User: What surface of this UTRA domain-containing protein does the antibody Fv cover?

Target: MGGSEWVSTSVPYLFVSSGGQGDAWAAEAAAEGRRGGQRIIQAGEVAAPEAVAELLGLPVGQRVVARRRIMYLDGEPCELTDTYYPVSIAGGTALAGTAKIRGGAIRLLADLGHVGVRVREDVTARLGSGHEREQLGLAADEPVLQLTRLTLDDEDRPIQVDIMVMPPRRQKLRYEIRIG

Starting Fv: VH: EVQLVESGGGLVQPGGSLRLSCAASGFTFSDFNMNWVRQAPGKGLEWVGEILNKGGLGTTHYAESVKGRFTISRDDSKNSLYLQMNSLKTEDTAVYYCARMYWPNGEYYDPDDLLSPWGQGTTVTVSS VL: DIVMTQTPLSLSVTPGQPASISCKSSQSVQNRGRDTFLNWVLQKPGQSPQRLIYENSNRDSGVPDRFSGSGSGTDFTLKISRVEAEDVGVYYCMQNFNLATFGQGTKLEIK

Structure prediction before any mutation:
């Protein structure tokens, strides 16, 4: 029997309740009998992309700390993840480096006084770029889903933006919302 | 300094049981997947099995030749890896190594993780 | 299971001369992103094995640059540009794409 489609949830408790663990993806995959992994390709200060600056409420061209990752499921690349933090929050911290962050990024931010309590997610579909197709092993006509997540603290201040790119042929996004 | 030290080998009769241990030091043991590899006298290396790290929920996988007879476990609080061997056969006679093998899809790439030596090995002899 | 086949199984080399070891896998050990799950391990006489090359072409720390790995898909090669006496031992290729399996080993001796 061939492999099954991966179902990804954006439930904040899954990523936040793994609290400070740098291996939340691996645990999520293992719960489904799969092997999750990740590799950090790049970390450091960059000029914020325009869409990121807008979401973070920053001037165009403002510096941010970026962390770029490839996520793996059973040895295959399954998602490209770019995470952005305002430099005022993350500049000069371990978030700007490629080394392992002890206790994880969420714990580090909390120790610095920045706790995410609310997220806003926008999902769009598009064709993958040449780079994305190469890294994810996509056919030329294969689309991608792009999930853009803005994380806000308890005063509604932006603290993080994630841009995640994934192939819908191998992954679906599931939202389950309690009513009432 | 990263160190892996195997122990628990010895002489056992066919059908018997034996438990091997591997003591780890010099790294954060709970972050790493661990492996057992064996080498029969005069033969090449044979992978026996793996156990994933805490993030991988300690999931185990085994070579077909040992599946159902061998059980890998770990105790992260003691920095220890174990191999429980049951229903031993003469073909299980080997030097058993514990090893930390790089998997490039790990949580974080750390060049020092690539320097982990294999242990010295512990000898298991299954003989009447 | 992915079967790893090494050739030759034995190699006798004059010091200073090059050596080349082939490793073929029964199926690809590269993922869609072209990551290569192929490693080389050396076991010197009387010693425990130790990794020499990881991810096809990356030398572990302390490994001399006369060692190089190359290849793709199912065909891989370890080259030693100038064999020295300390290079004696058994060389194994190993895949860790789907579980792990070793080649049969290639014994390198000095003439």
């Amino acid at each position: 029997m061939g492999g099954s489609e991966w179902v990804s949830t954006s439930v904040p408790y899954l990523f936040v309740s793994s609290g400070g663990q740098g291996d939340a993806w691996a645990a999520e995959a293992a719960a489904e009998g799969r092997r999750g992994g990740q590799r950090i390709i790049q970390a450091g200060e960059v000029a914020a992309p325009e869409a990121v600056a807008e979401l973070l409420g920053l001037p165009v061209g403002q510096r941010v700390v970026a962390r770029r990752r490839i996520m793996y499921l059973d040895g295959e690349p399954c998602e490209l993840t770019d995470t952005y933090y305002p430099v005022s929050i993350a500049g000069g911290t371990a978030l700007a480096g490629t080394a392992k962050i002890r206790g994880g990024a969420i714990r580090l931010l909390a120790d610095l006084g920045h706790v995410g309590v609310r997220v806003r997610e926008d999902v769009t579909a598009r064709l993958g770029s040449g780079h994305e197709r190469e890294q994810l092993g996509l056919a030329a006509d294969e689309p991608v889903l792009q999930l853009t997540r803005l994380t806000l603290d308890d005063e509604d201040r932006p603290i993080q933006v994630d841009i995640m790119v994934m192939p819908p042929r191998r992954q679906k996004l599931r939202y389950e919302i309690r009513i009432g | 300094e990263v160190q892996l030290v195997e122990s628990g080998g010895g002489l056992v009769q066919p059908g018997g049981s034996l438990r091997l241990s591997c003591a780890a030091s010099g790294f954060t043991f709970s972050d790493f997947n661990m492996n057992w590899v064996r080498q029969a006298p005069g033969k090449g290396l044979e992978w026996v099995g793996e156990i994933l790290n805490k993030g991988g929920l300690g999931t185990t996988h085994y070579a077909e030749s040992v599946k159902g007879r061998f059980t890998i476990s770990r105790d992260d609080s003691k920095n220890s890896l174990y191999l429980q061997m049951n229903s031993l056969k003469t073909e299980d006679t080997a030097v058993y190594y514990c090893a930390r093998m790089y998997w490039p899809n790990g949580e974080y790439y750390d060049p020092d993780d690539l320097l982990s030596p294999w242990g010295q090995g512990t000898t298991v002899t299954v003989s009447s | 299971d992915i079967v790893m086949t090494q050739t030759p199984l034995s190699l006798s080399v004059t010091p200073g001369q090059p050596a080349s070891i082939s490793c073929k896998s029964s199926q690809s050990v590269q993922n869609r992103g072209r990551d290569t799950f192929l490693n080389w391990v050396l076991q010197k006489p009387g010693q425990s094995p130790q990794r020499l090359i990881y991810e096809n072409s990356n030398r572990d720390s302390g490994v001399p640059d006369r060692f190089s790995g190359s290849g793709s898909g199912t065909d891989f090669t370890l080259k030693i540009s100038r064999v020295e006496a300390e290079d004696v031992g058994v060389y194994y290729c190993m895949q860790n794409f789907n579980l792990a399996t070793f080649g049969q080993g290639t014994k390198l001796e000095i003439k």

Model: It covers a patch of strands and loops bearing target R35, R39, Y72, G75 to P77 and K100, plus a helix at A27 and A30. Numbering is sequential along each chain. All structures and outcomes here are computed, and none of these antibodies has been made or assayed.

User: What does heavy G55->A do?

Model: This mutant scores above the start and becomes the parent sequence. Alanine keeps the backbone hydrogen bond to target A27 and adds packing against D23, so its methyl may fill a small gap. Light F97 also gains contact with target G75.

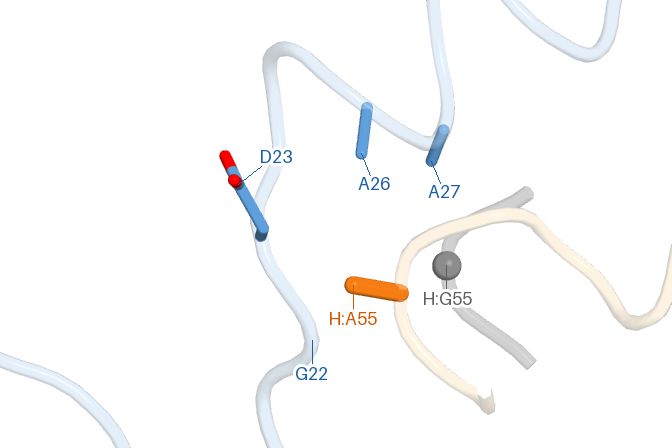
Heavy G55->A, old in gray and new in orange, with target D23, A26 and A27 in blue. Here and below, any dashes link polar atoms that lie close in one sampled model; the text goes by what most predictions agree on, which may be fewer bonds.

User: And heavy G56->R + heavy T59->R?

Model: Predicted affinity is lower, so neither is kept. Both original residues only graze the target helix. R56 now lies against target A26 and hydrogen-bonds to the G36 backbone, while R59 packs against A30 and bonds to its backbone. These additions don't explain the decline, though confining two long, charged side chains may be costly.

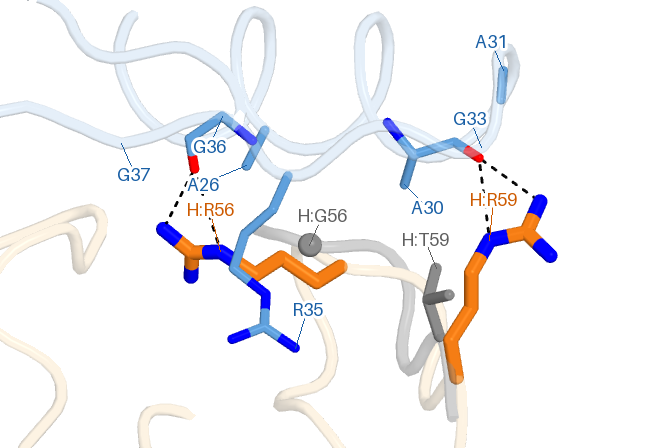
Heavy G56->R + heavy T59->R with target A26, A30 and G36.

User: What about heavy L57->I + heavy P104->L + light D35->L?

Model: The mutant scores above the parent sequence, and all three carry forward. I57 keeps target A30 but loses A27. L104 exchanges proline's backbone hydrogen bond to target R39 for packing against G37 and Y72. Light L35 also rests on target Y72, giving up a hydrogen bond to it and a salt bridge to R39. Elsewhere, heavy E107 gains a salt bridge to target R69. Two leucines may suit the tyrosine ring, but no single mutation can take the credit.

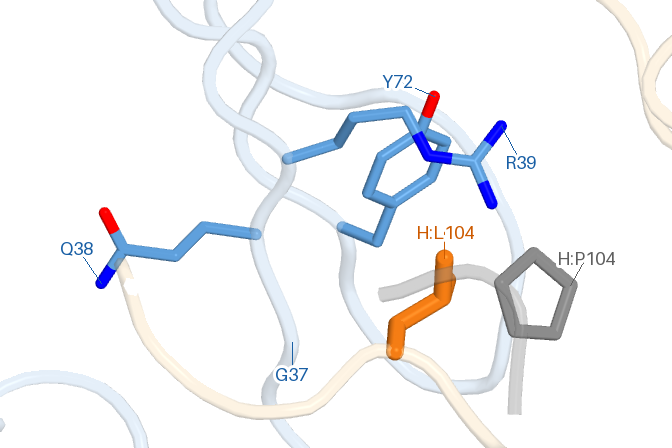
Heavy P104->L with target G37, R39 and Y72, the old binder overlaid on the new pose.

User: How does heavy G56->L fare?

Model: It scores far below the parent sequence. Glycine sits at the edge of target A26 and A30, and with leucine the antibody has no reliable placement. Both mutants that enlarge this position fall behind, suggesting tight space or a backbone shape that favors glycine.

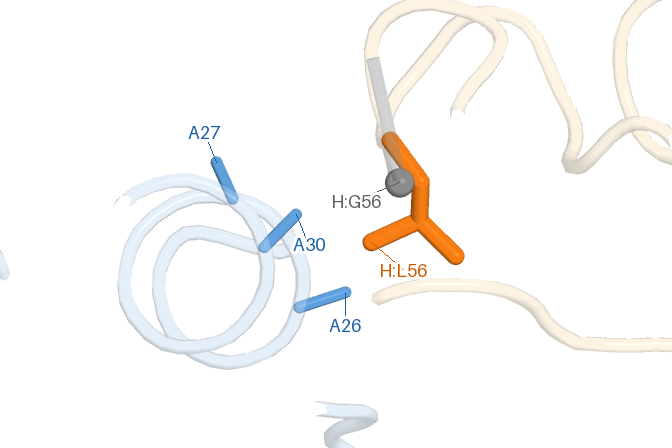
Heavy G56->L overlaid on the parent pose, with target A26, A27 and A30.

User: And light G33->Y?

Model: By the model, it is far less likely to bind. Glycine skims target P77, E134 and Q135, while the tyrosine mutant yields no dependable complex. The ring may be too bulky there.

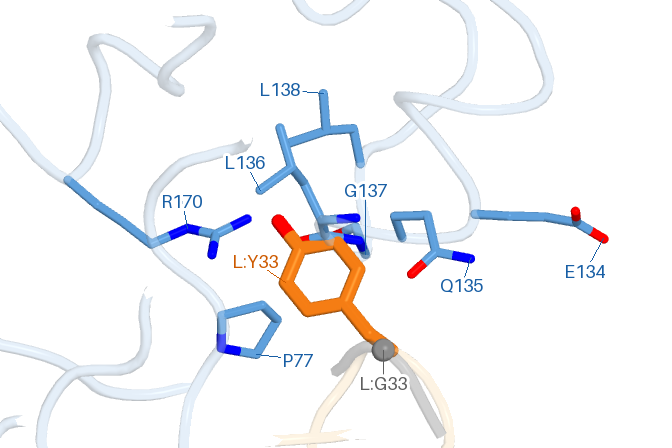
Light G33->Y overlaid on the parent pose, with target P77, E134 and Q135.

User: What happens with light R32->Y?

Model: Predicted affinity is much lower. Arginine makes a salt bridge and a backbone hydrogen bond with target E76, and lies against P77 and the like-charged R170. Tyrosine's contacts are uncertain, but losing the charge pair is a plausible cause.

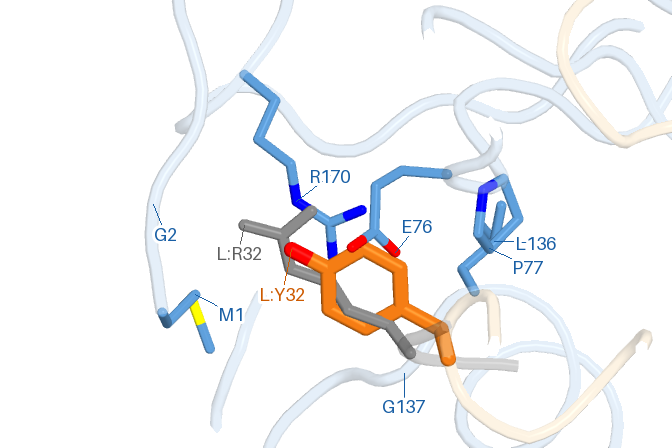
Light R32->Y overlaid on the parent pose, with target E76, P77 and R170.

User: And light N31->K?

Model: This mutant scores far below the parent sequence. Asparagine hydrogen-bonds to the target G75 backbone and nestles against E76 and P77. No trustworthy arrangement emerges with lysine, which is probably too long to replace that compact amide.

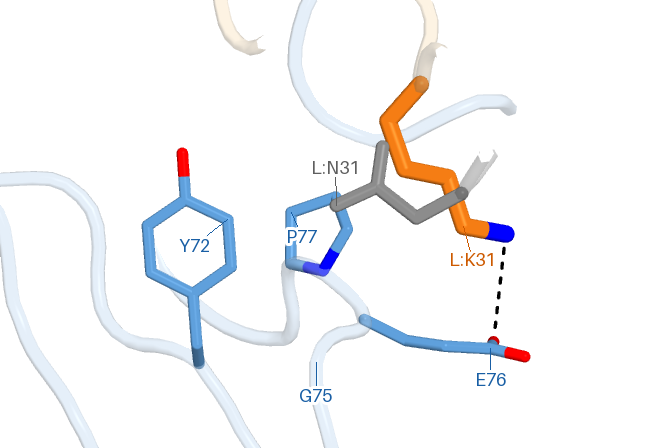
Light N31->K with target G75, E76 and P77.

User: What about heavy E50->L + heavy Y108->L + heavy Y109->S?

Model: The model makes binding far less likely. In the parent sequence, E50 pairs with target R35, Y108 leans on A99 and K100, and Y109 shares a backbone hydrogen bond with T98. The mutant cannot be placed with confidence. Leucine cannot keep the salt bridge, but that loss is not separated from the removal of two rings.

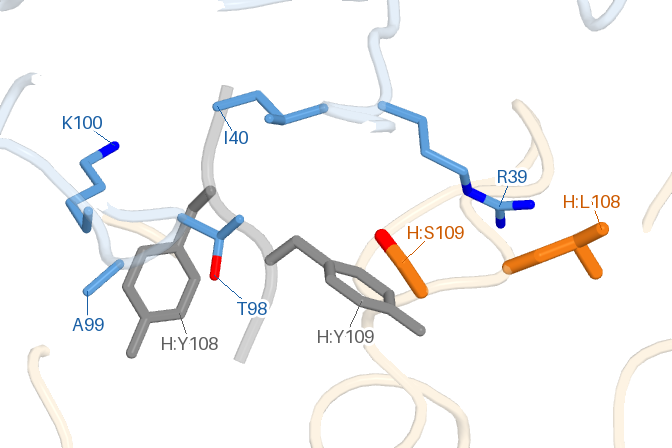
Heavy Y108->L + heavy Y109->S overlaid on the parent pose, with target T98, A99 and K100.

User: How does heavy S116->D + light R34->G compare?

Model: Predicted affinity is higher, and this becomes the parent sequence. Neither position touches the target steadily before or after, so their contacts offer no explanation. Heavy I57 regains target A27, which could reflect an indirect change in loop shape.

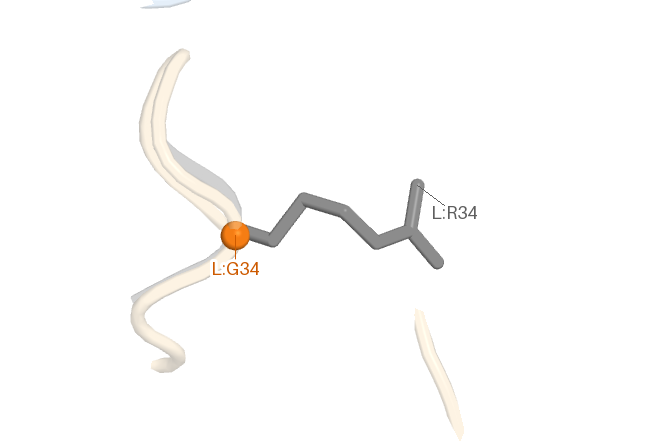
Light R34->G, with no target residue near enough to draw.

User: And heavy L104->T + heavy G106->Q?

Model: The pair scores below the parent sequence. L104 packs against target G37 and Y72 and shares a backbone hydrogen bond with Q38, whereas threonine merely brushes R39. Position 106 stays marginal. Heavy N105 and E107 pick up backbone bonds to target Q38, and N105 meets Y72, but heavy L52 loses target R35 and heavy W103 loses D74 and G75. That lost packing may outweigh the new bonds.

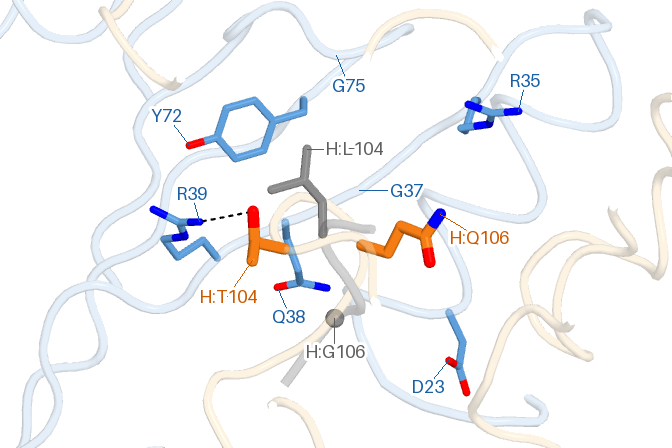
Heavy L104->T + heavy G106->Q with target G37, Q38, R39 and Y72.

User: What about heavy L104->M + light N31->K + light F97->W?

Model: Predicted affinity is far lower, with no reliable complex. The mutations alter L104's fit against target G37 and Y72, and two residues that meet target G75. Light N31->K is damaging alone and could account for this, leaving the other two unresolved.

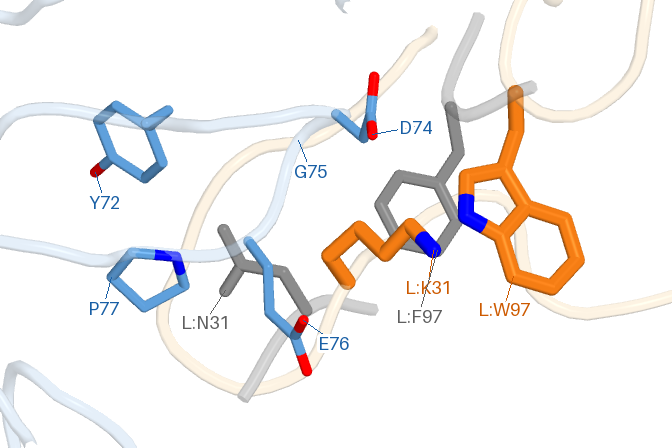
Light N31->K + light F97->W with target G75, E76 and P77.

User: And heavy I57->K + light N31->W + light E55->Y?

Model: This mutant is much less likely to bind, by the model. It replaces the isoleucine against target A27 and A30, the amide bonded to G75, and the acid paired with R39. Its own contacts are uncertain, and any of the three mutations could be responsible.

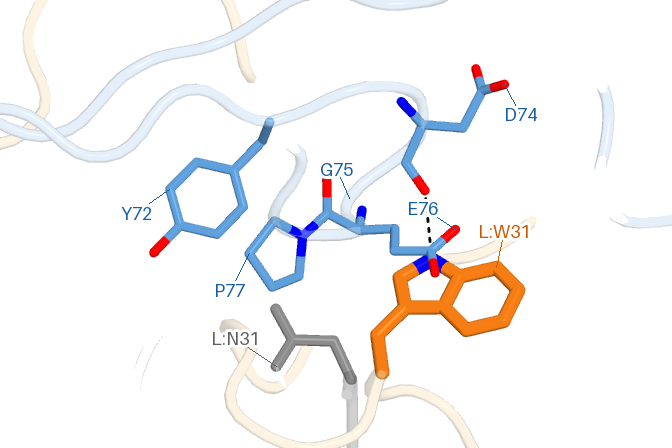
Light N31->W with target G75, E76 and P77.

User: What does heavy G106->D do?

Model: It scores about level with the parent sequence and is not kept. Glycine hardly reaches target D23 and Q38, while aspartate forms a salt bridge with R39. Heavy I57 loses target A27, however, and stripping water from the new charge may also offset the gain.

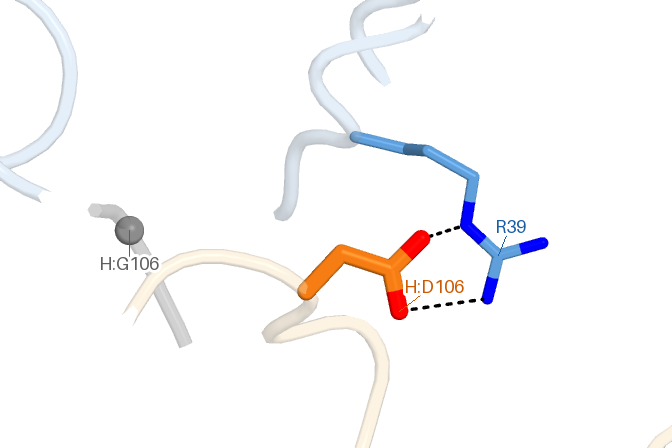
Heavy G106->D with target R39, the old binder overlaid on the new pose.

User: How about heavy T28->S + heavy N105->F + heavy Y108->F?

Model: Predicted affinity is essentially unchanged, so the parent sequence stays. S28 loses threonine's hydrogen bond to target R102. Position 105 goes from grazing target Q38 to a backbone bond with R39, and position 108 from packing against K100 to a backbone bond with it. Heavy Y109 gains target I101, while heavy L104 loses its bond to Q38. These exchanges may cancel.

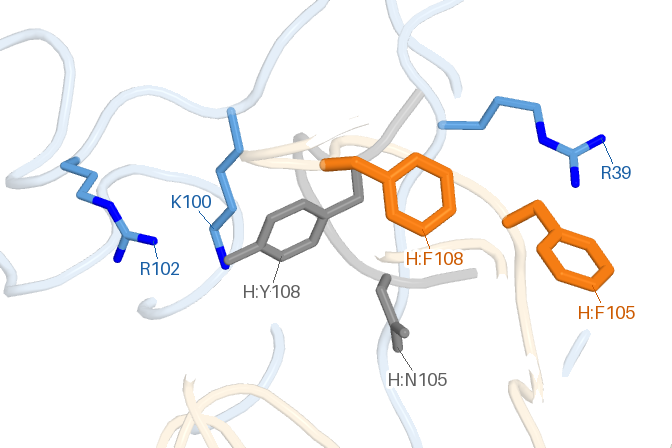
Heavy N105->F + heavy Y108->F with target R39, K100 and R102.

User: And heavy Y109->F?

Model: It scores about the same and is not carried forward. Tyrosine only skims target T98, and phenylalanine skims T98 and I40, so the hydroxyl seems to contribute little.

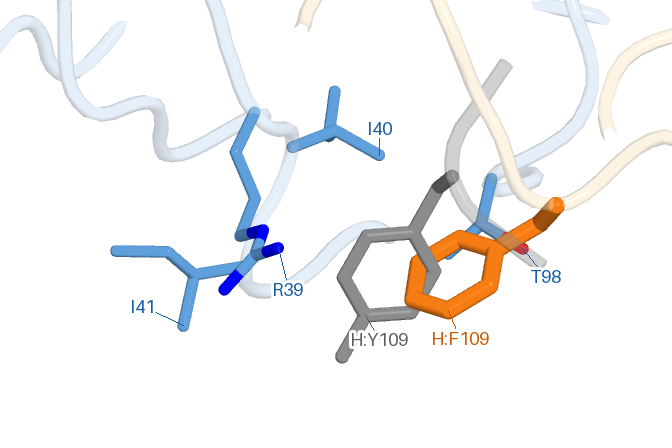
Heavy Y109->F with target I40 and T98.

User: What about heavy Y109->V?

Model: By the model, it is about as likely to bind, and tyrosine stays. Valine turns the glancing contact with target T98 into packing, and heavy Y108 gains a hydrogen bond to target K100. A ring appears unnecessary at 109.

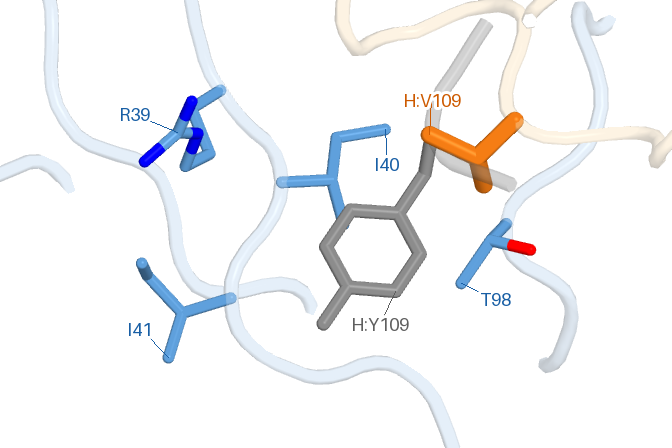
Heavy Y109->V with target I40 and T98.

User: And heavy Y108->D?

Model: Predicted affinity holds steady, leaving the parent sequence in place. Aspartate retains tyrosine's contact with target K100, adds A99 and forms a salt bridge with R67, while light R32 gains target L136. In this basic neighborhood, an acid may compensate for the missing ring.

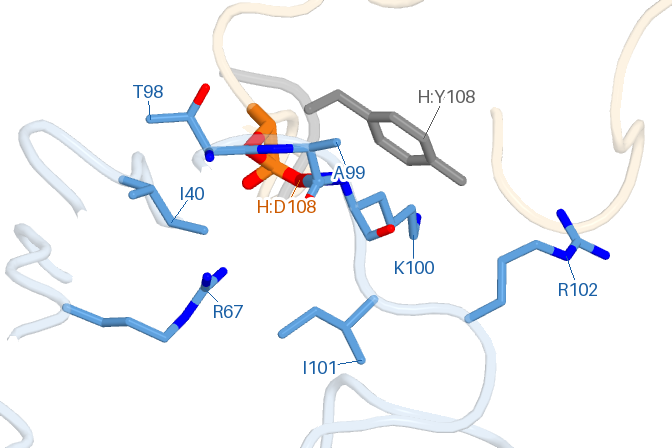
Heavy Y108->D with target R67, A99 and K100.

User: Which design ranks highest overall?

Model: The one carrying heavy G55->A + heavy L57->I + heavy P104->L + heavy S116->D + light R34->G + light D35->L. It scores far above the start, with a confidently predicted interface.

Final Fv: VH: EVQLVESGGGLVQPGGSLRLSCAASGFTFSDFNMNWVRQAPGKGLEWVGEILNKAGIGTTHYAESVKGRFTISRDDSKNSLYLQMNSLKTEDTAVYYCARMYWLNGEYYDPDDLLDPWGQGTTVTVSS VL: DIVMTQTPLSLSVTPGQPASISCKSSQSVQNRGGLTFLNWVLQKPGQSPQRLIYENSNRDSGVPDRFSGSGSGTDFTLKISRVEAEDVGVYYCMQNFNLATFGQGTKLEIK

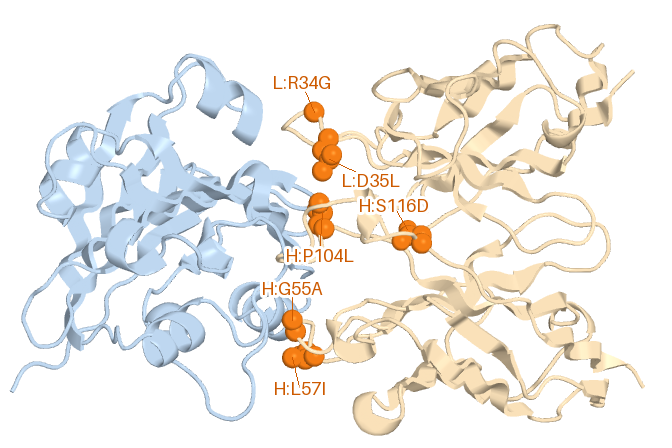
The final complex, target pale blue and antibody pale orange, with side chains that differ from the start as orange spheres.

User: What does this target want from a binder?

Model: The predictions favor a close fit around target G75 to P77: a compact amide at light 31, arginine at light 32, and phenylalanines at light 37 and 97. They also favor alanine at heavy 55 and, as a group, isoleucine at heavy 57 on the helix with leucines at heavy 104 and light 35 around target Y72. Heavy W103 spans target R35, D74 and G75. Acids at heavy 50, light 55 and heavy 31 pair with target R35, R39 and R102 respectively, though none is varied alone.

Heavy 106, 108 and 109 tolerate some change, but extra salt bridges from 106 or 108 bring no predicted gain. The model disfavors bulky residues at heavy 56 and light 33, lysine at light 31 and tyrosine at light 32.